Changing a minibinder against a Streptomyces peptidase inhibitor

The target is a peptidase inhibitor from Streptomyces. Its binding site is a patch of strands, loops and a short helical stretch near the C-terminus, and the binder is a 67-residue miniprotein with two helices. All structures and binding outcomes here were computed, and none was measured experimentally.

Target sequence: MKKTRSAGTRTVRWAGAVMLSVVGLSLTAPQAQAAKSDCYAGAFCAYTQDSFAGTPGKVYENNTDLTGFNSFAHPKSIYNHGNSCDVTIYTGKGYTGSQMTIERGDAYTLGSGSTFRLNGIASNKWVNCR

Starting binder: DLEEELKSLDKMAHTLFKMIVKTRRKIRRAASKGNTKETAKLTEILITLRILEDIVGKRIEEVQEKM

Backbone model:
Amino acid sequence: MKKTRSAGTRTVRWAGAVMLSVVGLSLTAPQAQAAKSDCYAGAFCAYTQDSFAGTPGKVYENNTDLTGFNSFAHPKSIYNHGNSCDVTIYTGKGYTGSQMTIERGDAYTLGSGSTFRLNGIASNKWVNCR
Amino acid sequence: DLEEELKSLDKMAHTLFKMIVKTRRKIRRAASKGNTKETAKLTEILITLRILEDIVGKRIEEVQEKM
Repeated sequence: MKKTRSAGTRTVRWAGAVMLSVVGLSLTAPQAQAAKSDCYAGAFCAYTQDSFAGTPGKVYENNTDLTGFNSFAHPKSIYNHGNSCDVTIYTGKGYTGSQMTIERGDAYTLGSGSTFRLNGIASNKWVNCR
Repeated sequence: DLEEELKSLDKMAHTLFKMIVKTRRKIRRAASKGNTKETAKLTEILITLRILEDIVGKRIEEVQEKM
């Protein structure tokens, strides 16, 4: 009688798939589209709620001082719906402090440890226009 | 010293957000090429970065409440 080998020994390698769960999906998957649509074409928008909820603050131009604009003080999501440009955002007025360029069409939920959620967006500049 | 810790945490928060932005860009490029293996690897990295961002944010809140 020949002993048969178990068929289950091959490549039960690992499955990182579990790690791709909810968190990964929310970072790469579409967000609630209706709330994002409140950020009109041409605008860079900041939301005070997660997942693009509520009415965003909208800016269409360069701004050296956004500190009086509540939506930009501690944003929880941001969306560059600009027509042709990327937008560079800054934690300081007059294009100072920490900075990050948000490419046209990009949207982010800002985690609780994001410097732009914590310190706010105090100025913005449209860049890399086509 | 809580002020020194807060300064370090703020720097970490900025670095983490920069890494998240870059990782999402890499995921888009890998996905556009149909590279499912690299996309999965980068997605694991992204998940880790978002967890670290949350941990840093919670510690920042704790430090600020103590100040």

Each round made one or more changes to the running best, initially the starting binder, and compared the variant with it. Changes always refer to binder residues.

Round 1 combined H14W, E53Q and E61A. H14 lay against target S98 and T115, E53 rested on the target's G111–S114 loop, and E61 had no steady partner. Predicted affinity fell sharply. No reliable pose emerged, and the loss could not be assigned to any one change.

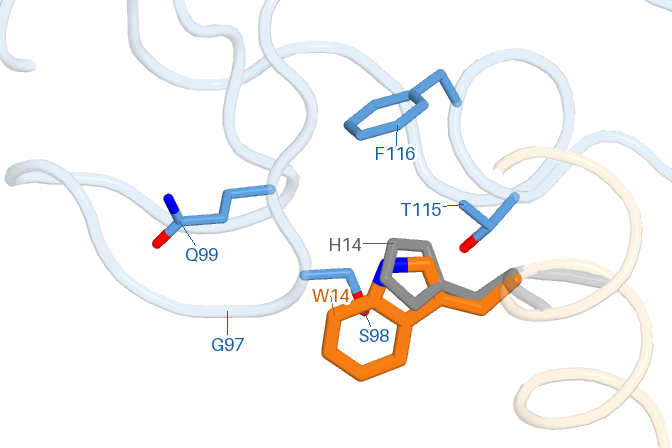
H14W overlaid on the earlier pose near target S98, T115 and F116, with the old side chain gray, the new one orange and target residues blue. Dashes in these pictures mark polar contacts in a single prediction; a bond that most other predictions lack is treated as absent in the text.

Round 2 tried L46I, in the second helix, where the leucine only grazed target L27 and T28. The change was predicted to destabilize the complex, and the binder's placement became uncertain. Isoleucine branches near the backbone and may have suited the helix less well.

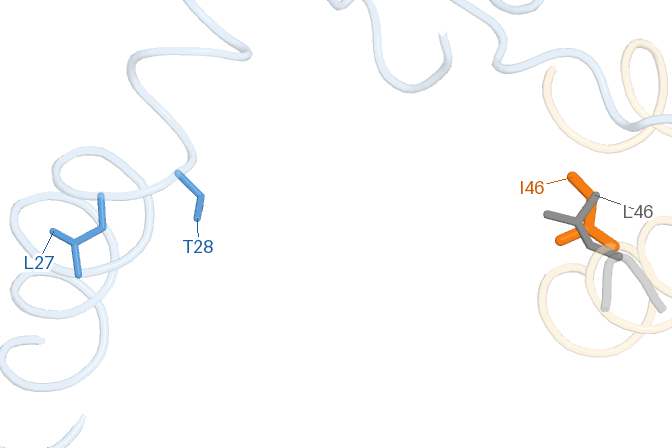
L46I beside target L27 and T28.

Round 3 made D10Q in the first helix, replacing an aspartate hydrogen-bonded to target T115 and N119. Predicted affinity dropped steeply, with no dependable pose. The longer, neutral side chain perhaps could not reproduce those bonds.

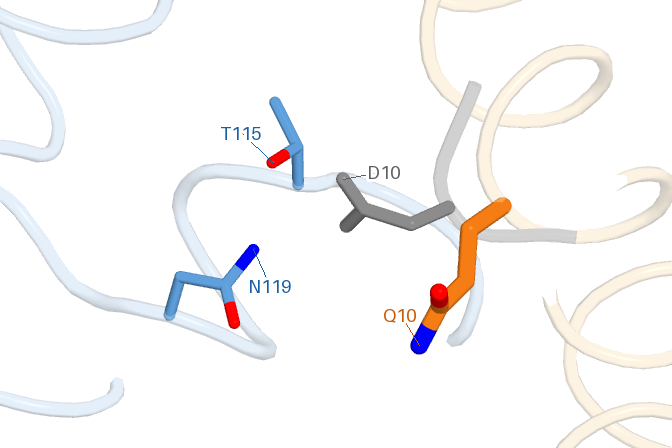
D10Q near target T115 and N119.

Round 4 paired D1S, at the free N-terminus, with D10Y, at the aspartate bonded to target T115 and N119. The pair was predicted to destabilize the complex greatly. Without a trustworthy pose, contacts offered no explanation.

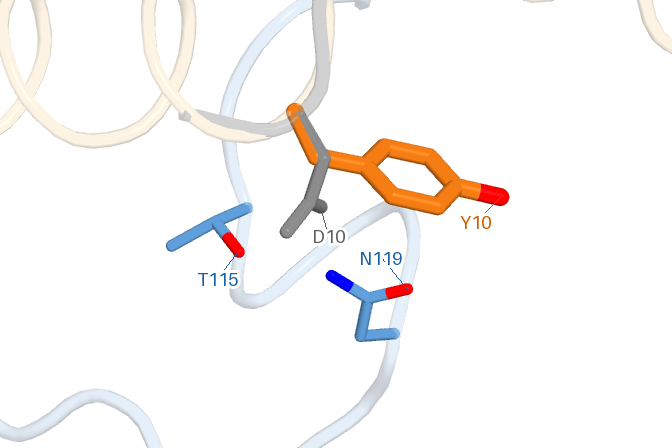
D10Y overlaid on the earlier pose near target T115 and N119.

Round 5 combined D10Y, R28K and E53Q. Besides the bonds of D10, this put in play a salt bridge from R28 to target D106 and the hold of E53 on the target loop, including a backbone bond to G113. Predicted affinity rose greatly, and the variant became the running best. In a shifted pose, Y10 lay against target G113 and L118, K28 bridged to both E103 and D106, and Q53 bonded to the T109 backbone while touching G111. D10Y and E53Q had each appeared in a losing variant, so the gain probably depended on the combination or on R28K, which was never tested alone.

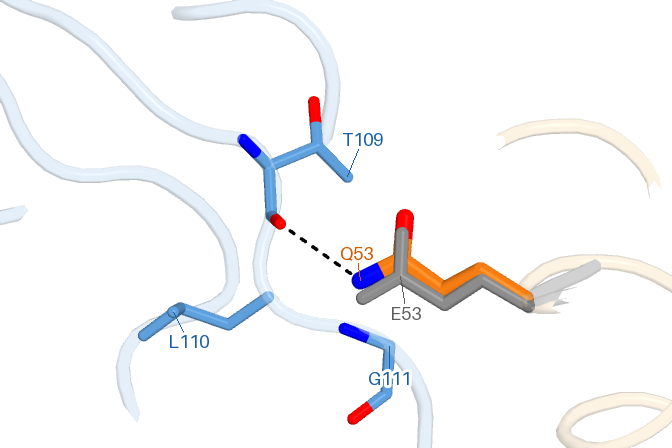
E53Q near target T109, L110 and G111, with the old binder overlaid on the new pose.

Round 6 tested T36V, at a second-helix position with no lasting target contact. A large fall in predicted affinity followed, and the pose was unresolved. The interface did not explain this, though threonine may have helped cap the start of the helix.

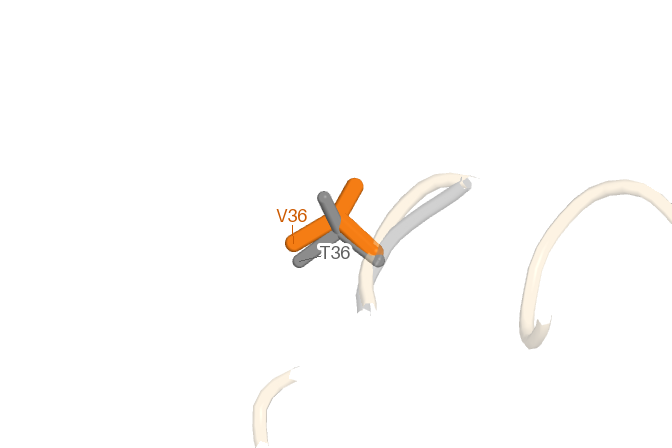
T36V, with no target residue close enough to draw.

Round 7 brought together H14Y, F17I and I60P. H14 now hydrogen-bonded to target T115, F17 lay on Y108 and L110, and I60 touched S112. These changes were predicted to destabilize the complex severely. No clear pose was found. Proline disrupts helices and isoleucine covers less surface than phenylalanine, so several causes were plausible.

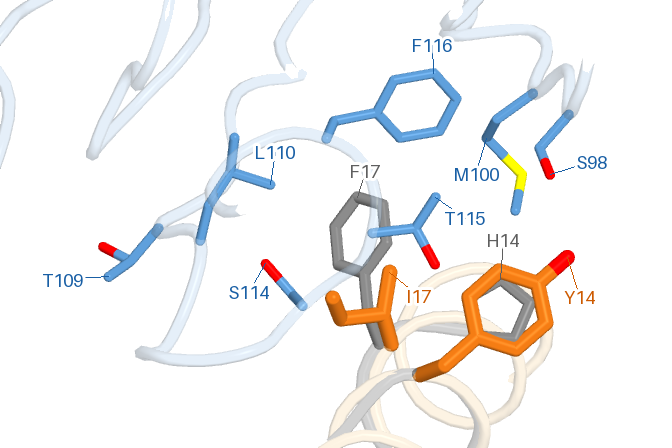
F17I and H14Y overlaid on the earlier pose near target M100, L110, T115 and F116.

Round 8 made H14W and L42N. The histidine was bonded to target T115, while the leucine had no stable partner. Predicted affinity rose, and both changes were carried forward. W14 spread across target M100, T115 and F116, and N42 made no steady contact. The large ring probably covered this mostly nonpolar patch better, although it was not tested alone and had been part of the losing variant in round 1.

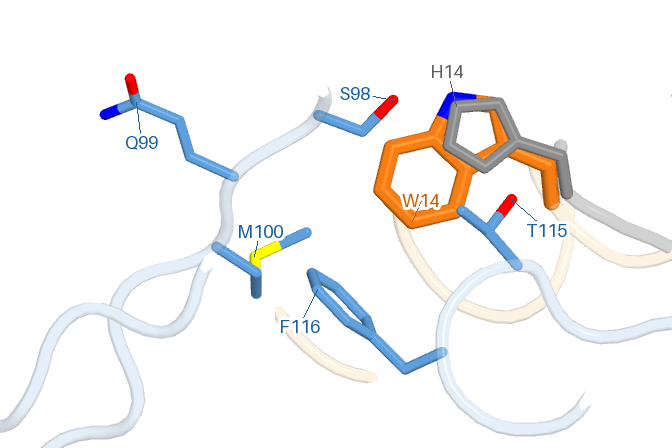
H14W beside target M100, T115 and F116.

Round 9 tried K28E, at the lysine bridging to target E103 and D106. This was predicted to destabilize the complex strongly, and no convincing pose remained. An acid facing these acidic residues likely turned attraction into repulsion.

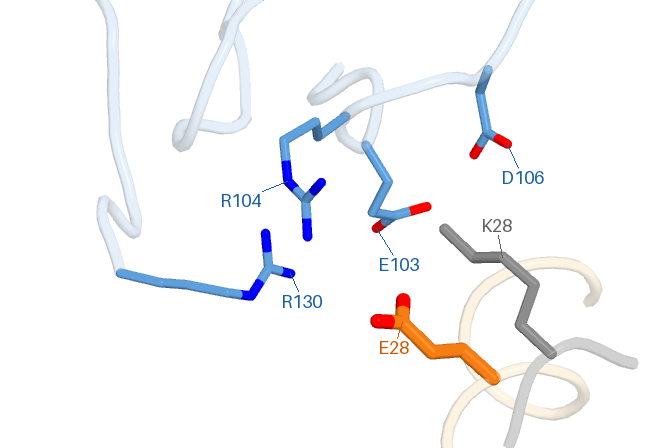
K28E near target E103 and D106.

Round 10 combined W14E, R24S and E61A. W14 covered target M100, T115 and F116, R24 bridged to D106 and lay on Y108, and E61 bonded to S112. Predicted affinity fell a long way. The pose moved, with E14 bonding to target S98 and T115, S24 keeping only Y108, and A61 losing contact. New hydrogen bonds apparently did not repay the lost packing and salt bridge.

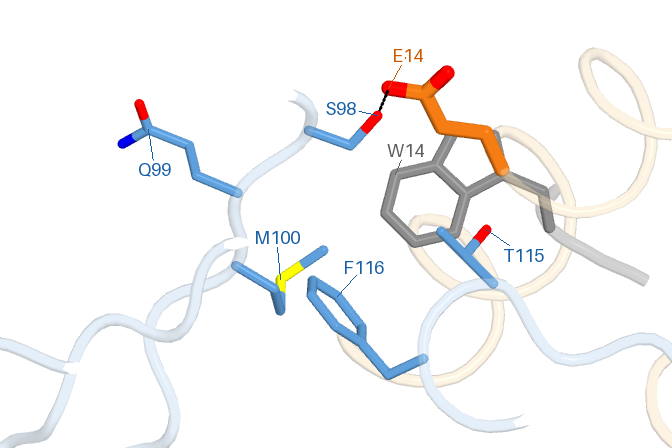
W14E near target S98, M100, T115 and F116.

Round 11 made W14Q, Q53N and I60T, altering the ring over target M100, T115 and F116, the glutamine at T109 and G111, and the isoleucine at S112. The set was predicted to destabilize the complex markedly. The binder had no well-defined placement. Each side chain became smaller, so lost coverage was a possible cause.

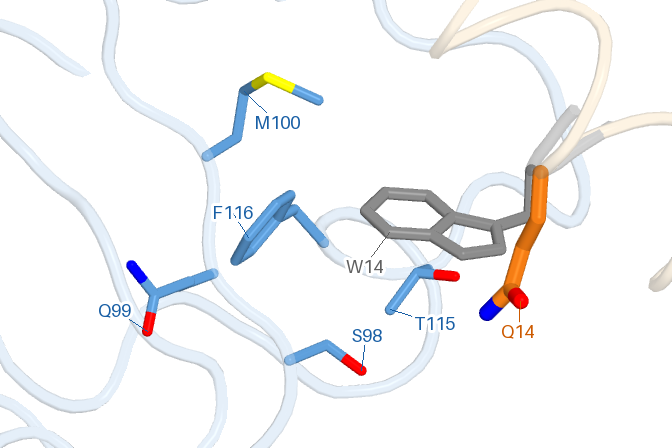
W14Q overlaid on the earlier pose near target M100, T115 and F116.

Round 12 tested R50E. This second-helix arginine had bonded to the target T109 backbone at the start, but by now had no steady partner. The change was predicted to stabilize the complex and joined the running best. E50 had no partner either, yet the pose shifted. Y10 reached target N119, and W14 gained S98 and a backbone hydrogen bond with T115, while F17 and I20 left Y108. The benefit seemed indirect, perhaps arising from altered charge balance within the binder.

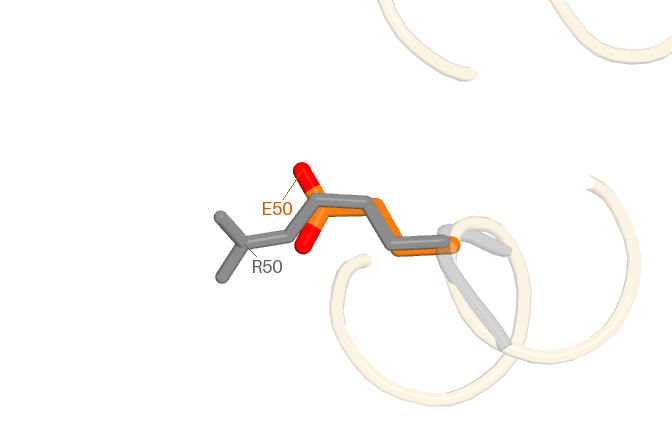
R50E with the old binder overlaid on the new pose and no target residue close enough to draw.

Round 13 combined R25K, K28L and K58R. R25 bonded to the target T101 backbone and bridged to E103, K28 bridged to E103 and D106, and K58 brushed S112. Predicted affinity fell heavily, leaving the pose in doubt. Leucine cannot form salt bridges, and lysine may not have matched arginine's hydrogen bonding.

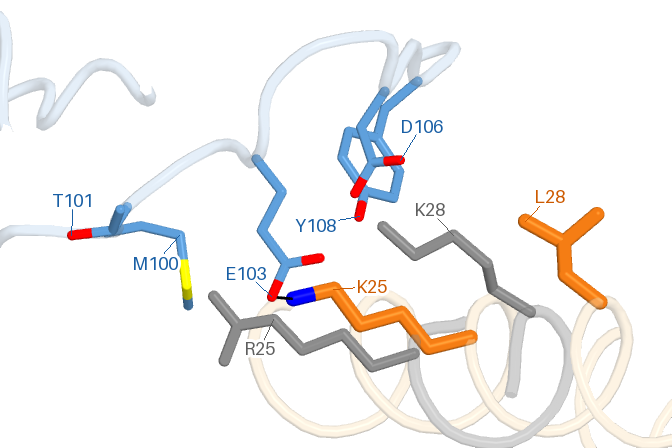
R25K and K28L near target T101, E103 and D106.

Round 14 paired F17M with V21A. F17 sat against target M100, L110 and F116, and V21 against M100 and Y108. The prediction was a large destabilization of the complex. M17 traded target L110 for S114 and T115, A21 kept only M100, and R25 lost its bond to T101. A flexible chain and a smaller one probably filled this hydrophobic center less snugly.

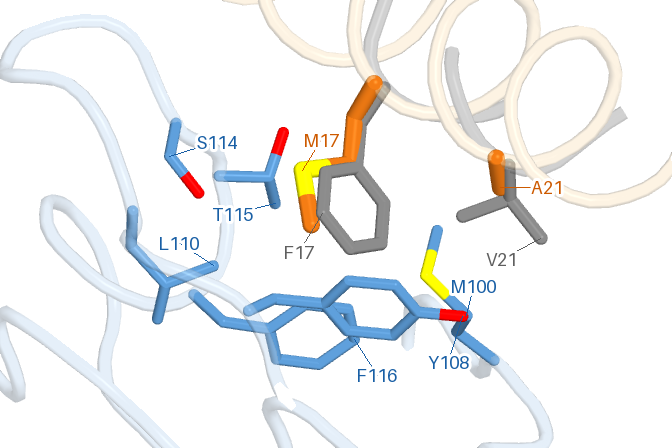
F17M and V21A near target M100, Y108, L110 and F116.

Round 15 made V21F alone, at the same valine on target M100 and Y108. Predicted affinity fell. F21 additionally reached target I102, but F17 lost L110, K18 lost M100 and Q53 lost its bond to G111. The ring seemed to gain contact at its neighbors' expense.

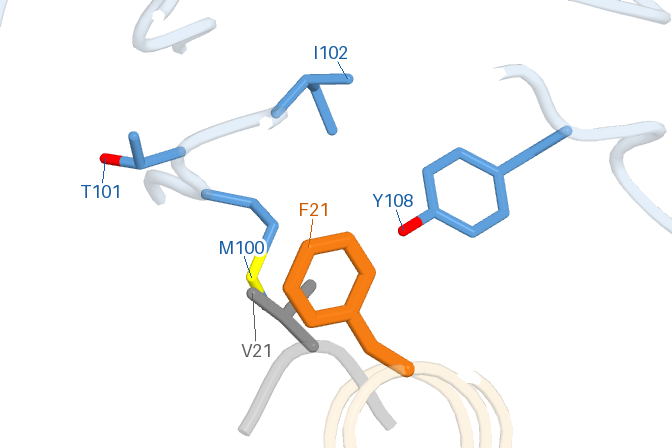
V21F beside target M100, I102 and Y108.

Round 16 tried Q53N with G57T. Q53 lay along the target loop, bonding to the G111 and G113 backbones, while G57 skimmed S112 and G113. Together they were predicted to destabilize the complex. The pose shifted, N53 lost steady contact and T57 only grazed the loop. Asparagine may have been too short, or threonine may have crowded the approach.

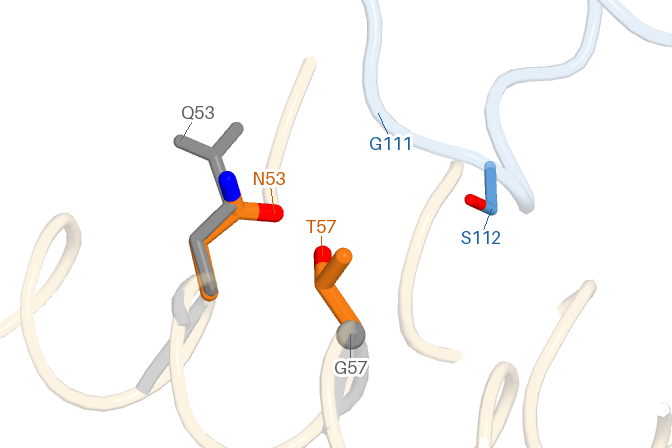
Q53N and G57T near target G111 and S112, with the old binder overlaid on the new pose.

Round 17 tested R25E, at the arginine engaging target T101 and E103. Predicted affinity plunged, and no credible pose was obtained. As at position 28, a negative charge was probably repelled by the target's acidic edge.

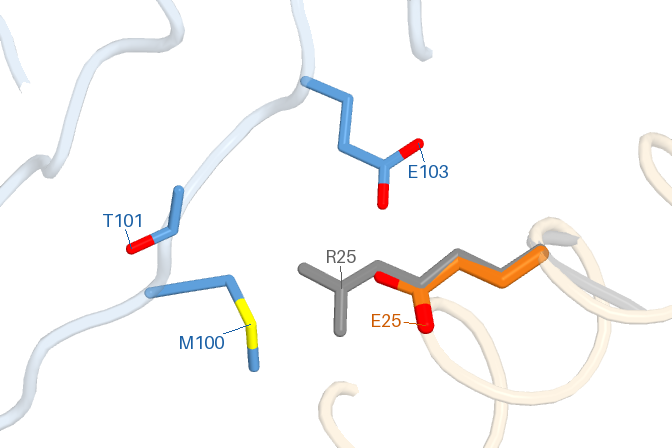
R25E overlaid on the earlier pose near target T101 and E103.

Round 18 made Y10N, where the tyrosine rested on target L118 and N119. The change was predicted to destabilize the complex substantially. N10 hardly reached L118, and the backbone bonds from W14 to target T115 and Q53 to G113 disappeared. In this pose, the ring likely helped seat both helices.

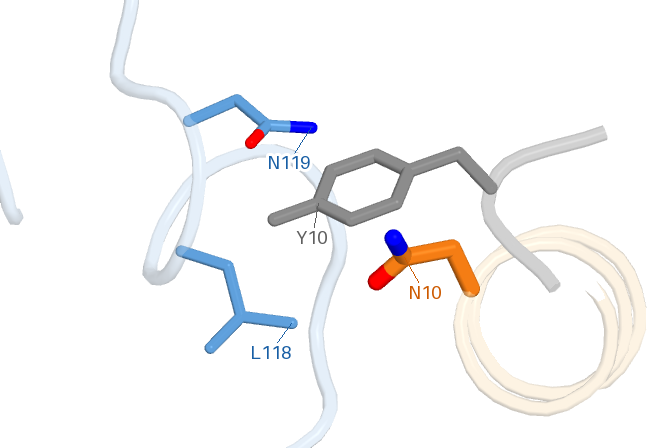
Y10N near target L118 and N119.

Round 19 paired F17Y with R25P. F17 was nestled against target M100, L110 and F116, and R25 held T101 and E103. Predicted affinity fell drastically, without a settled pose. A hydroxyl among nonpolar residues, a proline in the helix or the lost salt bridge could each have contributed.

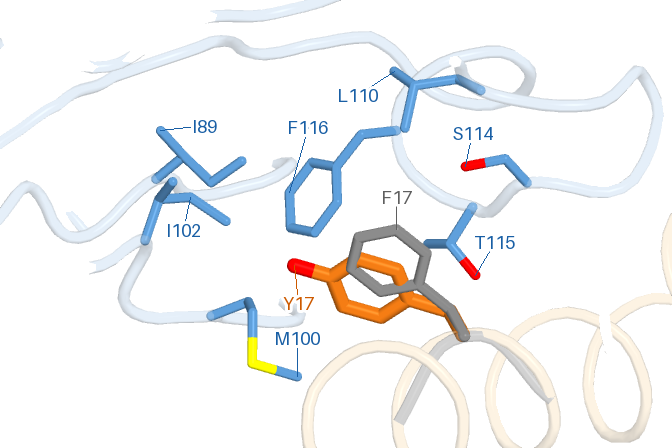
F17Y overlaid on the earlier pose near target M100, L110 and F116.

The best design overall was the one from round 12, carrying D10Y, H14W, R28K, L42N, R50E and E53Q. Its predicted affinity was far above that of the start, and its interface was modelled with confidence.

Final binder: DLEEELKSLYKMAWTLFKMIVKTRRKIKRAASKGNTKETAKNTEILITLEILQDIVGKRIEEVQEKM

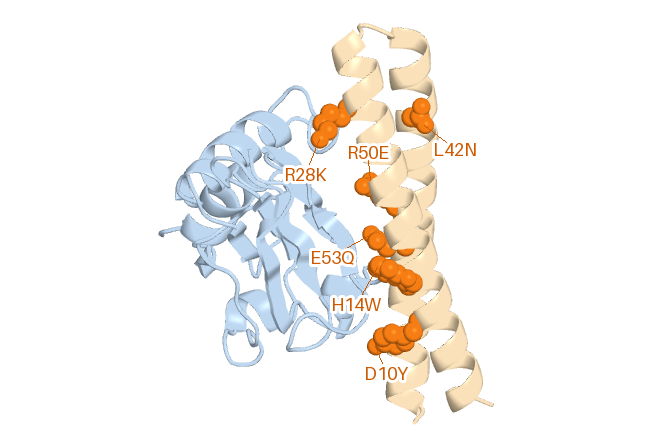
The final complex, with the target pale blue, the binder pale orange and side chains differing from the start shown as orange spheres.

For this target, the predictions favored a first helix with an aromatic and hydrophobic face: tyrosine at 10 against target L118 and N119, tryptophan at 14 and phenylalanine at 17 over target M100 and F116, and a modest valine at 21 beside target Y108. They favored positive charge further along, with R25 and K28 facing target E103 and D106. On the second helix, Q53 lay along the target's glycine-rich loop and I60 met target L118, while glutamate was preferred to arginine at 50 despite making no steady contact. The predictions argued against acids at 25 or 28, asparagine at 10 and a bulky ring at 21. Less certainly, since the changes came in groups, they disfavored small polar residues at 14, shortening Q53 and placing proline in either helix.